The target is a helix-turn-helix protein from Nocardia: MSDLQLPTLAEFVRGRRALPTESAPSGMSRQHLATAIHSSVGYIAKIEQGDARSPSAGVLDALSNVFGLDHDERAHLFRLAGQSVPNPETATEPTVLQPTLDALAPHPAAAVDHCGNILAANDAFDRAFPEARASGNTVHWLFTNPFARLVVEEWEREASLAVAQLRHYAADIRDPEPLRRLIDGLSSRPDFRRLWTAERVAARRPNPTMRLRDARTGTVYTIRIEEFVATGHGGAPRMLIGLLPGSNTTESQ

The starting design is a 65-residue minibinder: MKKKTTKEVLEFIKNSGHGIEIIRPSSDDEELSEEYLKILADALGGFSDELAKELEKEFGFKISS

This is the structural model for those sequences.
Amino acid sequence: MSDLQLPTLAEFVRGRRALPTESAPSGMSRQHLATAIHSSVGYIAKIEQGDARSPSAGVLDALSNVFGLDHDERAHLFRLAGQSVPNPETATEPTVLQPTLDALAPHPAAAVDHCGNILAANDAFDRAFPEARASGNTVHWLFTNPFARLVVEEWEREASLAVAQLRHYAADIRDPEPLRRLIDGLSSRPDFRRLWTAERVAARRPNPTMRLRDARTGTVYTIRIEEFVATGHGGAPRMLIGLLPGSNTTESQ
Amino acid sequence: MKKKTTKEVLEFIKNSGHGIEIIRPSSDDEELSEEYLKILADALGGFSDELAKELEKEFGFKISS
Repeated sequence: MSDLQLPTLAEFVRGRRALPTESAPSGMSRQHLATAIHSSVGYIAKIEQGDARSPSAGVLDALSNVFGLDHDERAHLFRLAGQSVPNPETATEPTVLQPTLDALAPHPAAAVDHCGNILAANDAFDRAFPEARASGNTVHWLFTNPFARLVVEEWEREASLAVAQLRHYAADIRDPEPLRRLIDGLSSRPDFRRLWTAERVAARRPNPTMRLRDARTGTVYTIRIEEFVATGHGGAPRMLIGLLPGSNTTESQ
Repeated sequence: MKKKTTKEVLEFIKNSGHGIEIIRPSSDDEELSEEYLKILADALGGFSDELAKELEKEFGFKISS
């Protein structure tokens, strides 16, 4: 038990390549594997020696197919390579997330991607952030929609954080076009330009609370922002929930 | 009653096997109130009733009230 070694990508690939199959009773040669995944023998050798930098998702998909990996084995391969598991059906389908968001009622909740696009949200989110879901993007709404300054009590603080988080996630975005469009669409706004050119980077909220004004009643209230990810959804949207206080939480009994 | 620091709660949730990791500020030593834990557990019941009950058991509070 204590002598268990951690698995490595190199050991996994070498081991799976060496497994006997009906078509390859002595296992598969490096040349055979390289041909099957449309790569070179030299690249296979680098992977098996631990010298390859993180192989692309395309290479990992090809390895998965050639080795006949099931879902769990594929996820293991991607984790060994330091990559999240790409799955378009689970990672990009907002309707898969909607029941979960609805179950979080009465707390405002939404699924957002790294560019701030709102992929799904519940009714409580729509009440807390009027027109934000219709806008389609949290950052765009924050800078362009009149409700943003009305309902976000500390707008400057939240806008500064949103821009700093956008810059943080920009370093990890593989396709820059959605981010480029967002920045270009906001570039004429002096407050966005100022905050973006400040070049602040923030991964997380320094203070989890956000003060809001209910647009219908004018009541000021506080939510506590919790951010979470569903494991196994590599590159998957962040899920945000604004936890409302309980009905009797702060009074002494 | 068990300690209820942010770090302990988040590690419990992460290690629970229910496929959720909560991302928080670095203030790991913050002690979480029973009231906050009830609200969090109730919200997480939307993902998994089992996880919510595991939180109640582990940290010694009642969720159903």

The site centres on target strands carrying hydrophobic Phe228, Met239 and Leu243 beside charged Arg224 and Glu226. The binder pairs a strand with them and lays its second helix across their side chains. Residues numbered above 65 are the target's; all others named here are the binder's.

Every structure and change in binding is computed, and none is confirmed by measurement. Each mutant is made from the best design so far, the template.

## Positions 24, 42, 49

This mutant has serine in place of Arg24, threonine in place of Asp42 and proline in place of Asp49. Only Arg24 has steady contacts, bonding to the target's Glu226 and Arg204 while lying near Arg224.

The set is likely a large improvement and becomes the template. The binder shifts, Ser24 grazes the target, and Thr42 meets Ala103 and Leu104. Relief of arginine–arginine repulsion and the new packing may both help.

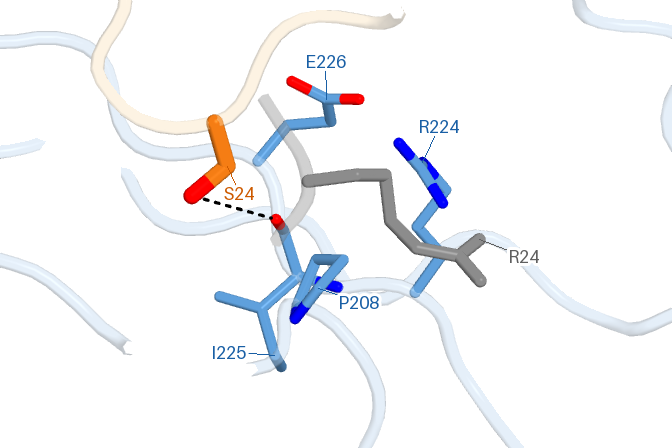
Serine (orange) in place of Arg24 (gray), with target Arg224 and Glu226 in blue. Dashes in these pictures mark polar contacts in a single prediction; the text follows the consensus of the predictions, so the two can differ.

## Positions 22, 32, 39

Asparagine goes in place of Ile22, glutamine in place of Leu32 and arginine in place of Ile39. Ile22 rests on Phe228, Ile39 on His107 and Leu243; Leu32 skims the target's tail.

These replacements may render the binder far less potent, as modelled. No reliable placement emerges, perhaps because two hydrophobic contacts turn polar.

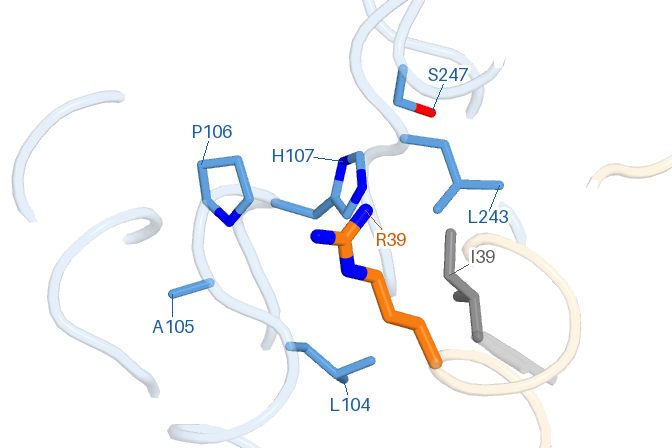
Arginine in place of Ile39, near target His107 and Leu243.

## Positions 25, 36, 39

Here alanine stands in place of Pro25, glutamate in place of Tyr36 and valine in place of Ile39. Pro25 brushes the target, Tyr36 hydrogen-bonds to Glu226, and both Tyr36 and Ile39 touch Leu243.

Predicted binding is judged better, making this the template. The binder resettles, Glu36 forms a salt bridge with Arg224, Val39 keeps Leu243, and Ile20 meets Phe228 and Ala230. The charge pairing plausibly contributes.

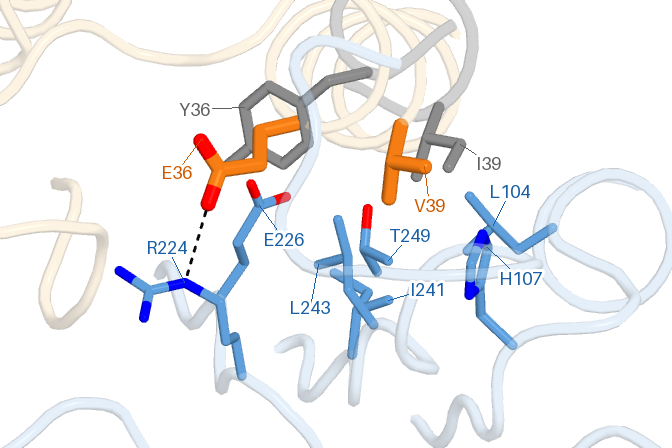
Glutamate in place of Tyr36 and valine in place of Ile39, near target Arg224 and Leu243.

## Positions 11, 13, 26

Aspartate goes in place of Glu11, valine in place of Ile13 and alanine in place of Ser26. Only Ser26 engages the target, hydrogen-bonding to Arg224.

The modelled association is essentially unaltered, so the template stays. Ala26 loses that bond, but the binder shifts, and new contacts from Ser24 and Ala25 may compensate.

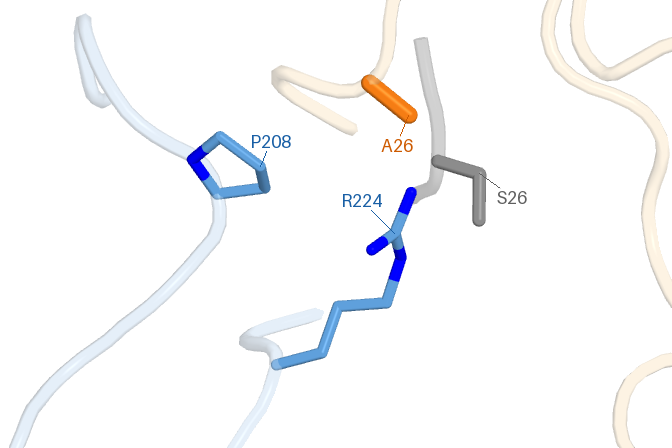
Alanine in place of Ser26, old binder overlaid on the new pose, near target Pro208 and Arg224.

## Positions 35, 36, 46

The second helix takes histidine in place of both Glu35 and Glu36, and serine in place of Gly46. The glutamates bond to His107 and Arg224 respectively; Gly46 grazes Thr100.

This is predicted to weaken binding sharply. His35 reaches Leu244's backbone, Ser46 meets Thr100, and His36 touches Arg224 without a salt bridge, a possible cause.

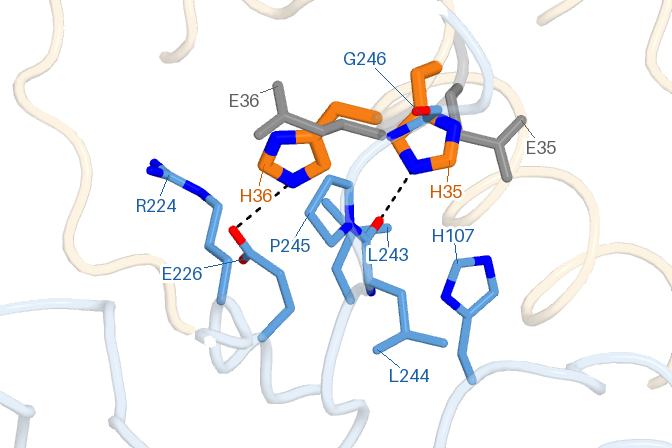
Histidines in place of Glu35 and Glu36, near target His107 and Arg224.

## Positions 24, 40, 44

Next come histidine in place of Ser24, asparagine in place of Leu40 and tryptophan in place of Leu44. Ser24 bonds to the target's backbone, and both leucines cover Phe228.

The computed interface binds much worse. His24 meets Pro208, Trp44 stays on Phe228, and Asn40 touches Glu226 instead. Disturbed packing around Phe228 is a reasonable suspect.

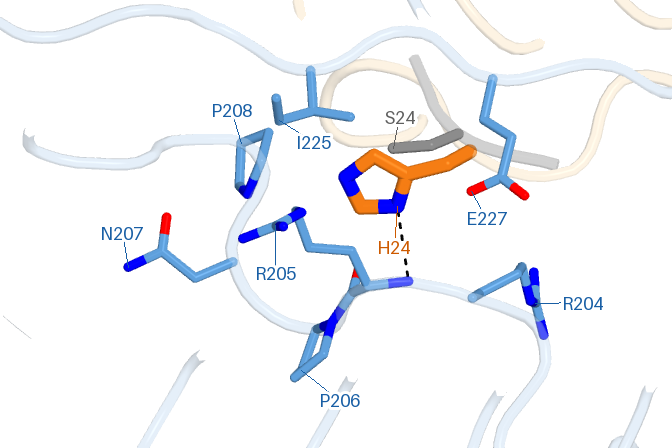
Histidine in place of Ser24, near target Pro208 and Glu227.

## Positions 26, 47

This mutant carries tryptophan in place of Ser26, a partner of Arg224, and methionine in place of Phe47, which nestles among Leu97, Phe228, Pro237, Met239 and their neighbours.

The pair is likely a major setback. Trp26 gains Glu226 and Leu243, but Met47 retains only Phe228 and Met239. Losing the broad aromatic ring may outweigh the gains.

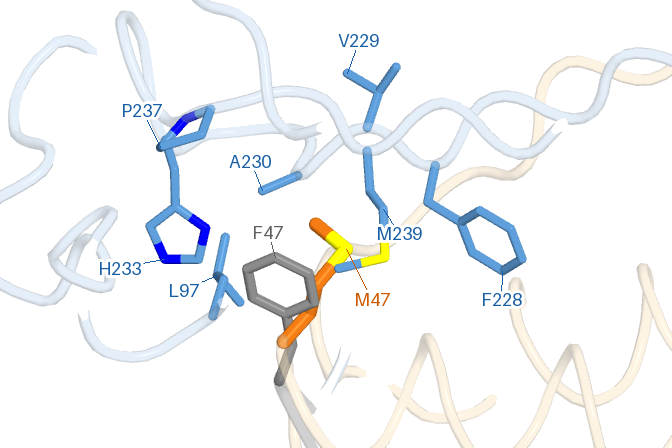
Methionine in place of Phe47, near target Leu97, Phe228 and Met239.

## Positions 20, 34

Valine goes in place of Ile20, which lies against Phe228 and Ala230, and lysine in place of Glu34, which has no steady partner.

The replacements may leave the binder less potent in the model. Val20 scarcely reaches the target and Ser24 loses its backbone bonds, though the charge reversal could also matter.

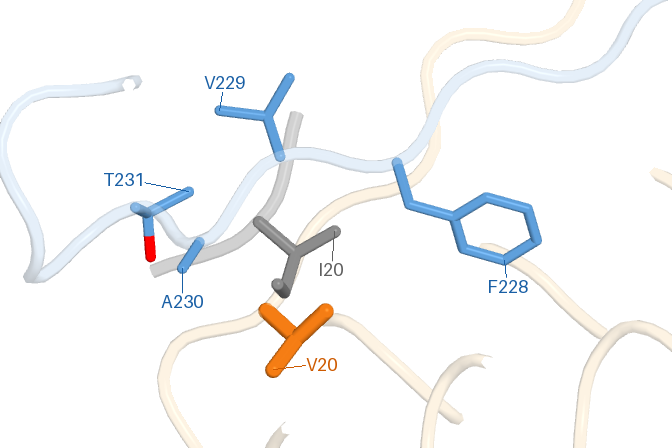
Valine in place of Ile20, near target Phe228 and Ala230.

## Positions 21, 35, 43

Methionine stands in place of Glu21, tyrosine in place of Glu35 and leucine in place of Ala43. Glu21 pairs with Val229's backbone, Glu35 bonds to His107, and Ala43 tucks against Leu104 and Phe228.

Predicted binding is judged far worse, with no dependable bound arrangement. Leucine may be too large for alanine's space.

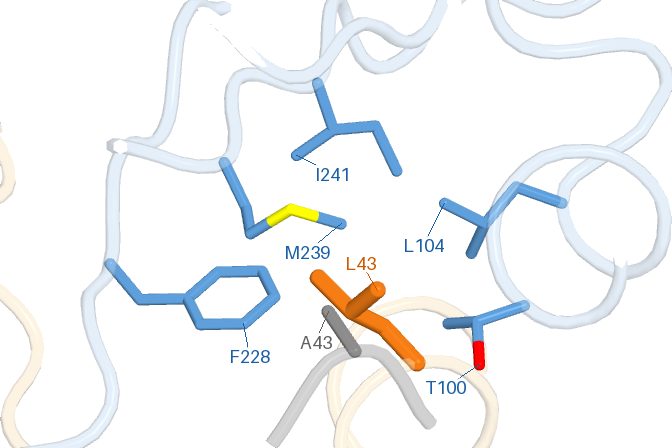
Leucine in place of Ala43, near target Leu104 and Phe228.

## Positions 63, 64, 65

The binder's tail, which makes no lasting contact, takes valine in place of Ile63, proline in place of Ser64 and asparagine in place of Ser65.

The modelled association weakens. The tail stays free, and although Ile20 and Ile23 leave Phe228, the contacts offer no direct explanation.

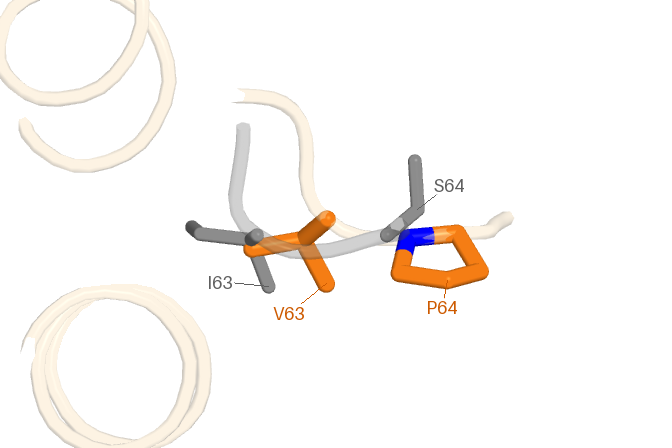
Valine in place of Ile63 and proline in place of Ser64, with no target residue nearby.

## Positions 18, 43

Glutamine goes in place of His18, which brushes His233, and arginine in place of Ala43, against Leu104 and Phe228.

This is predicted to weaken binding greatly, and no convincing complex forms. A long, charged side chain probably fits poorly in that hydrophobic spot.

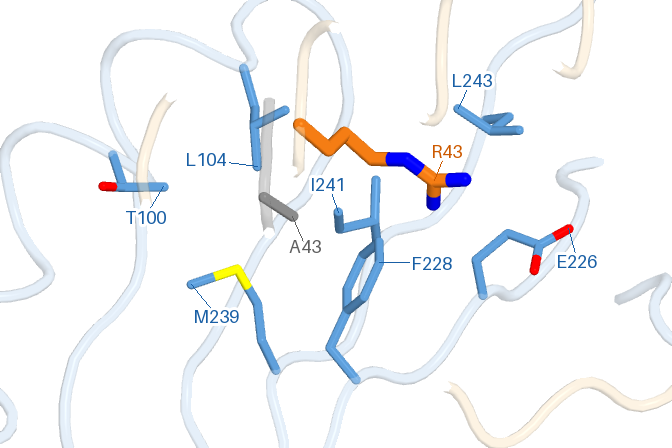
Arginine in place of Ala43, near target Leu104 and Phe228.

## Positions 40, 52, 62

Tyrosine stands in place of Leu40, serine in place of Ala52 and threonine in place of Lys62. Only Leu40 touches the target, at Phe228.

The computed interface binds better, and this becomes the template. Tyr40 keeps Phe228 and hydrogen-bonds to Glu226, while Ile20 loses its packing. A ring tipped with a hydroxyl seems suited to this border between oily and charged surface.

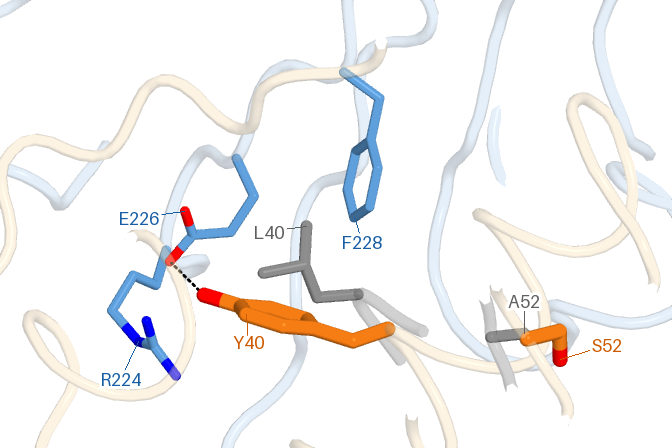
Tyrosine in place of Leu40 and serine in place of Ala52, with target Glu226 and Phe228.

## Positions 26, 39, 43

Glutamate goes in place of Ser26, methionine in place of Val39 and serine in place of Ala43. Ser26 now only skims the target, Val39 touches Ile241 and Leu243, and Ala43 touches Leu104 and Phe228.

The set is likely a large setback. Glu26 grazes Arg204, Met39 adds Phe228, and Ser43 loses Leu104. Crowding or a buried hydroxyl could be responsible.

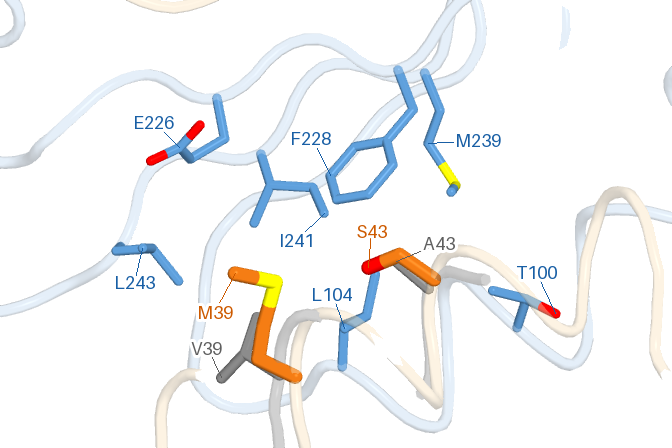
Methionine in place of Val39 and serine in place of Ala43, near target Leu104, Phe228 and Ile241.

## Positions 22, 24, 47

Leucine stands in place of both Ile22 and Phe47, which touch Phe228, and histidine in place of Ser24, now bonded to Glu226.

These replacements may make the binder less potent, by prediction. All three keep their partners and His24 adds Arg224, so the contacts leave the decline unexplained.

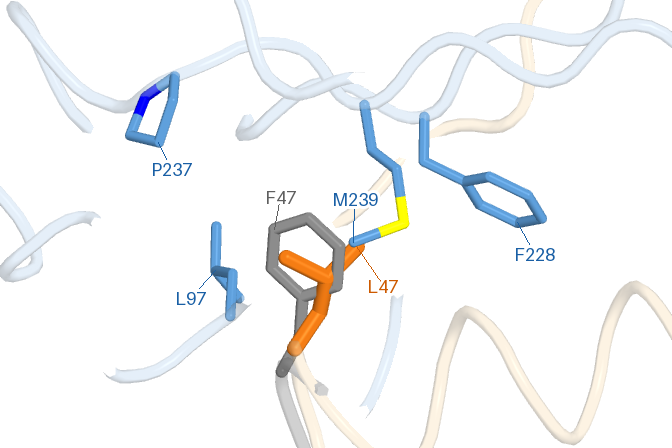
Leucine in place of Phe47, near target Phe228 and Met239.

## Positions 19, 20, 22

Alanine goes in place of Gly19, leucine in place of Ile20 and histidine in place of Ile22. Gly19 bonds to Thr231, Ile20 grazes Ala230, and Ile22 rests on Phe228.

Predicted binding is judged much worse. Yet the Thr231 bonds persist, Leu20 meets Ala230, and His22 bonds to Glu226. Polarity beside Phe228 or the loss of glycine's flexibility may be costly.

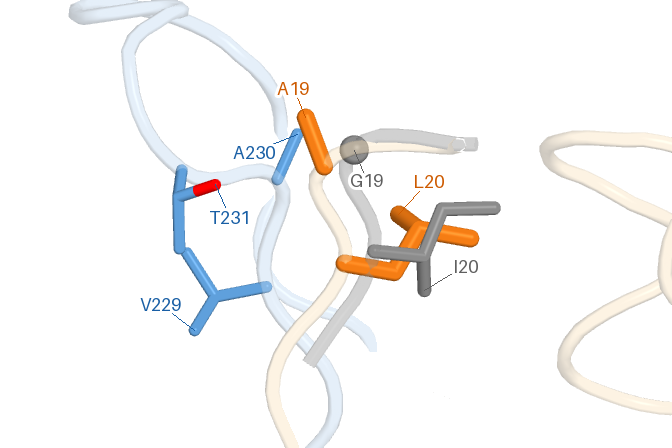
Alanine in place of Gly19 and leucine in place of Ile20, near target Ala230 and Thr231.

## Positions 13, 26

This mutant has valine in place of Ile13, outside the interface, and isoleucine in place of Ser26, which brushes Pro208, Arg224 and Glu226.

The modelled association strengthens, and both replacements enter the template. Val13 makes no steady contact, while Ile26 leans on Arg224, though that contact need not be the cause.

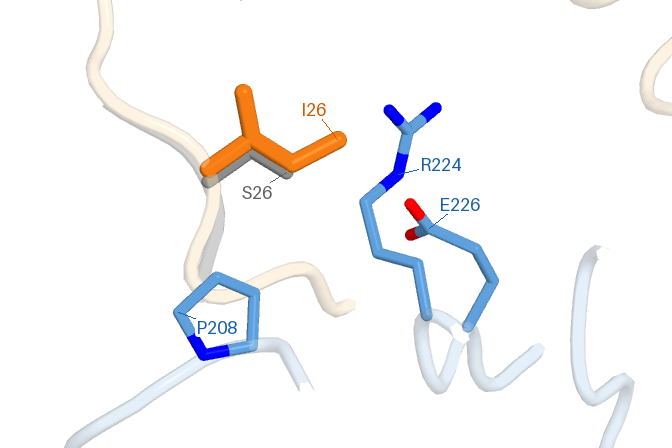
Isoleucine in place of Ser26, near target Pro208 and Arg224.

## Positions 10, 20, 26

Isoleucine goes in place of Leu10, valine in place of Ile20 and alanine in place of Ile26. Leu10 has no target partner, Ile20 only glancing ones, and Ile26 touches Arg224.

Binding is predicted to stay about the same, and the template holds. Val20 remains marginal and Ala26 gives up Arg224, suggesting that packing is dispensable.

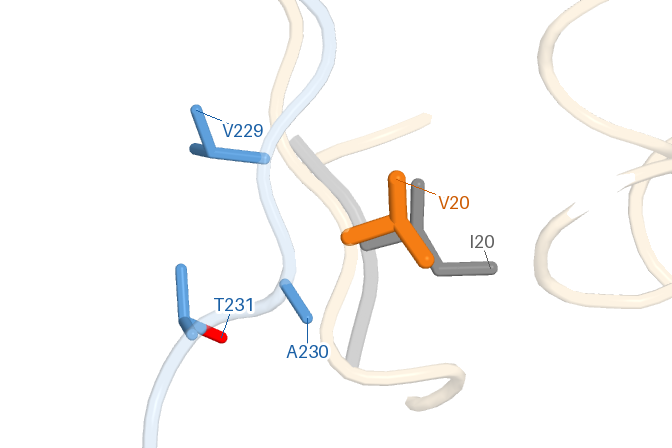
Valine in place of Ile20, near target Val229, Ala230 and Thr231.

## Positions 14, 20, 26

Arginine in place of Lys14, which lacks target contact, joins valine in place of the loosely engaged Ile20 and alanine in place of Ile26, Arg224's neighbour.

The computed interface binds much as before, so nothing is carried forward. Ala26 again releases Arg224, which forms a possibly compensating salt bridge with the binder's Glu30.

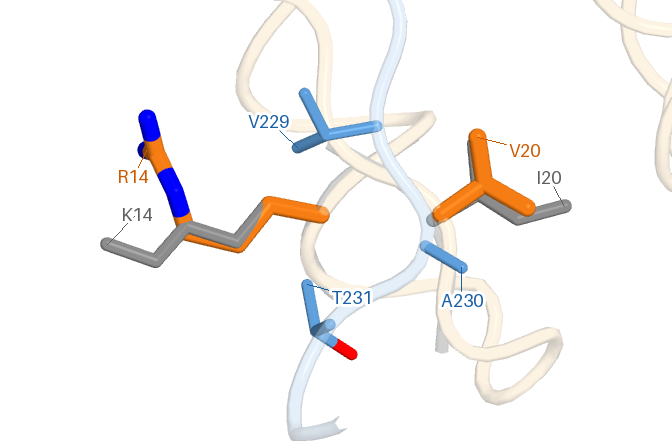
Valine in place of Ile20 and arginine in place of Lys14, with target Ala230 and Thr231.

## What the target wants

The best design, predicted to bind far better than the start, is the template that gains Val13 and Ile26: MKKKTTKEVLEFVKNSGHGIEIISAISDDEELSEEELKVYATALGGFSPELSKELEKEFGFTISS

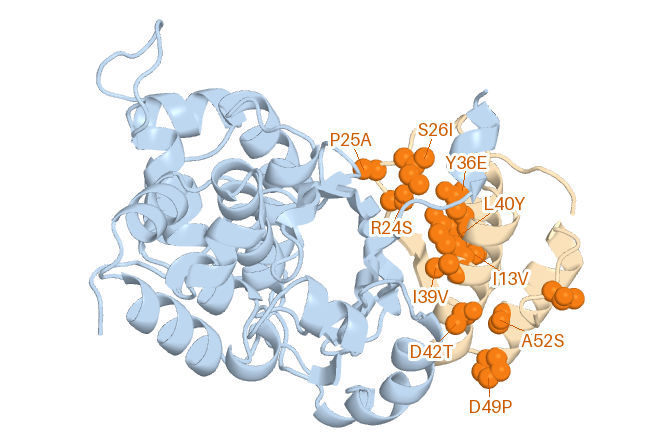
The final complex, target pale blue and binder pale orange, with side chains changed from the start as orange spheres.

The predictions favor a binder whose backbone at positions 19, 21 and 23 pairs with the target's Thr231, Val229 and Glu227. They favor surrounding Phe228 with hydrophobic side chains: Ile22, Leu44, aromatic Phe47 and small Ala43, flanked by compact Val39 and Thr42. At the charged edge, they prefer glutamate at 36 facing Arg224, with Tyr40 and Ser24 offering hydrogen bonds to Glu226. Position 26 accepts isoleucine or alanine.

They disfavor mutants with polar residues at 22, anything tried in place of Ala43, long side chains at 39, histidine at 24, or no ring at 47. Since replacements always come in groups here, each single-position preference remains an inference.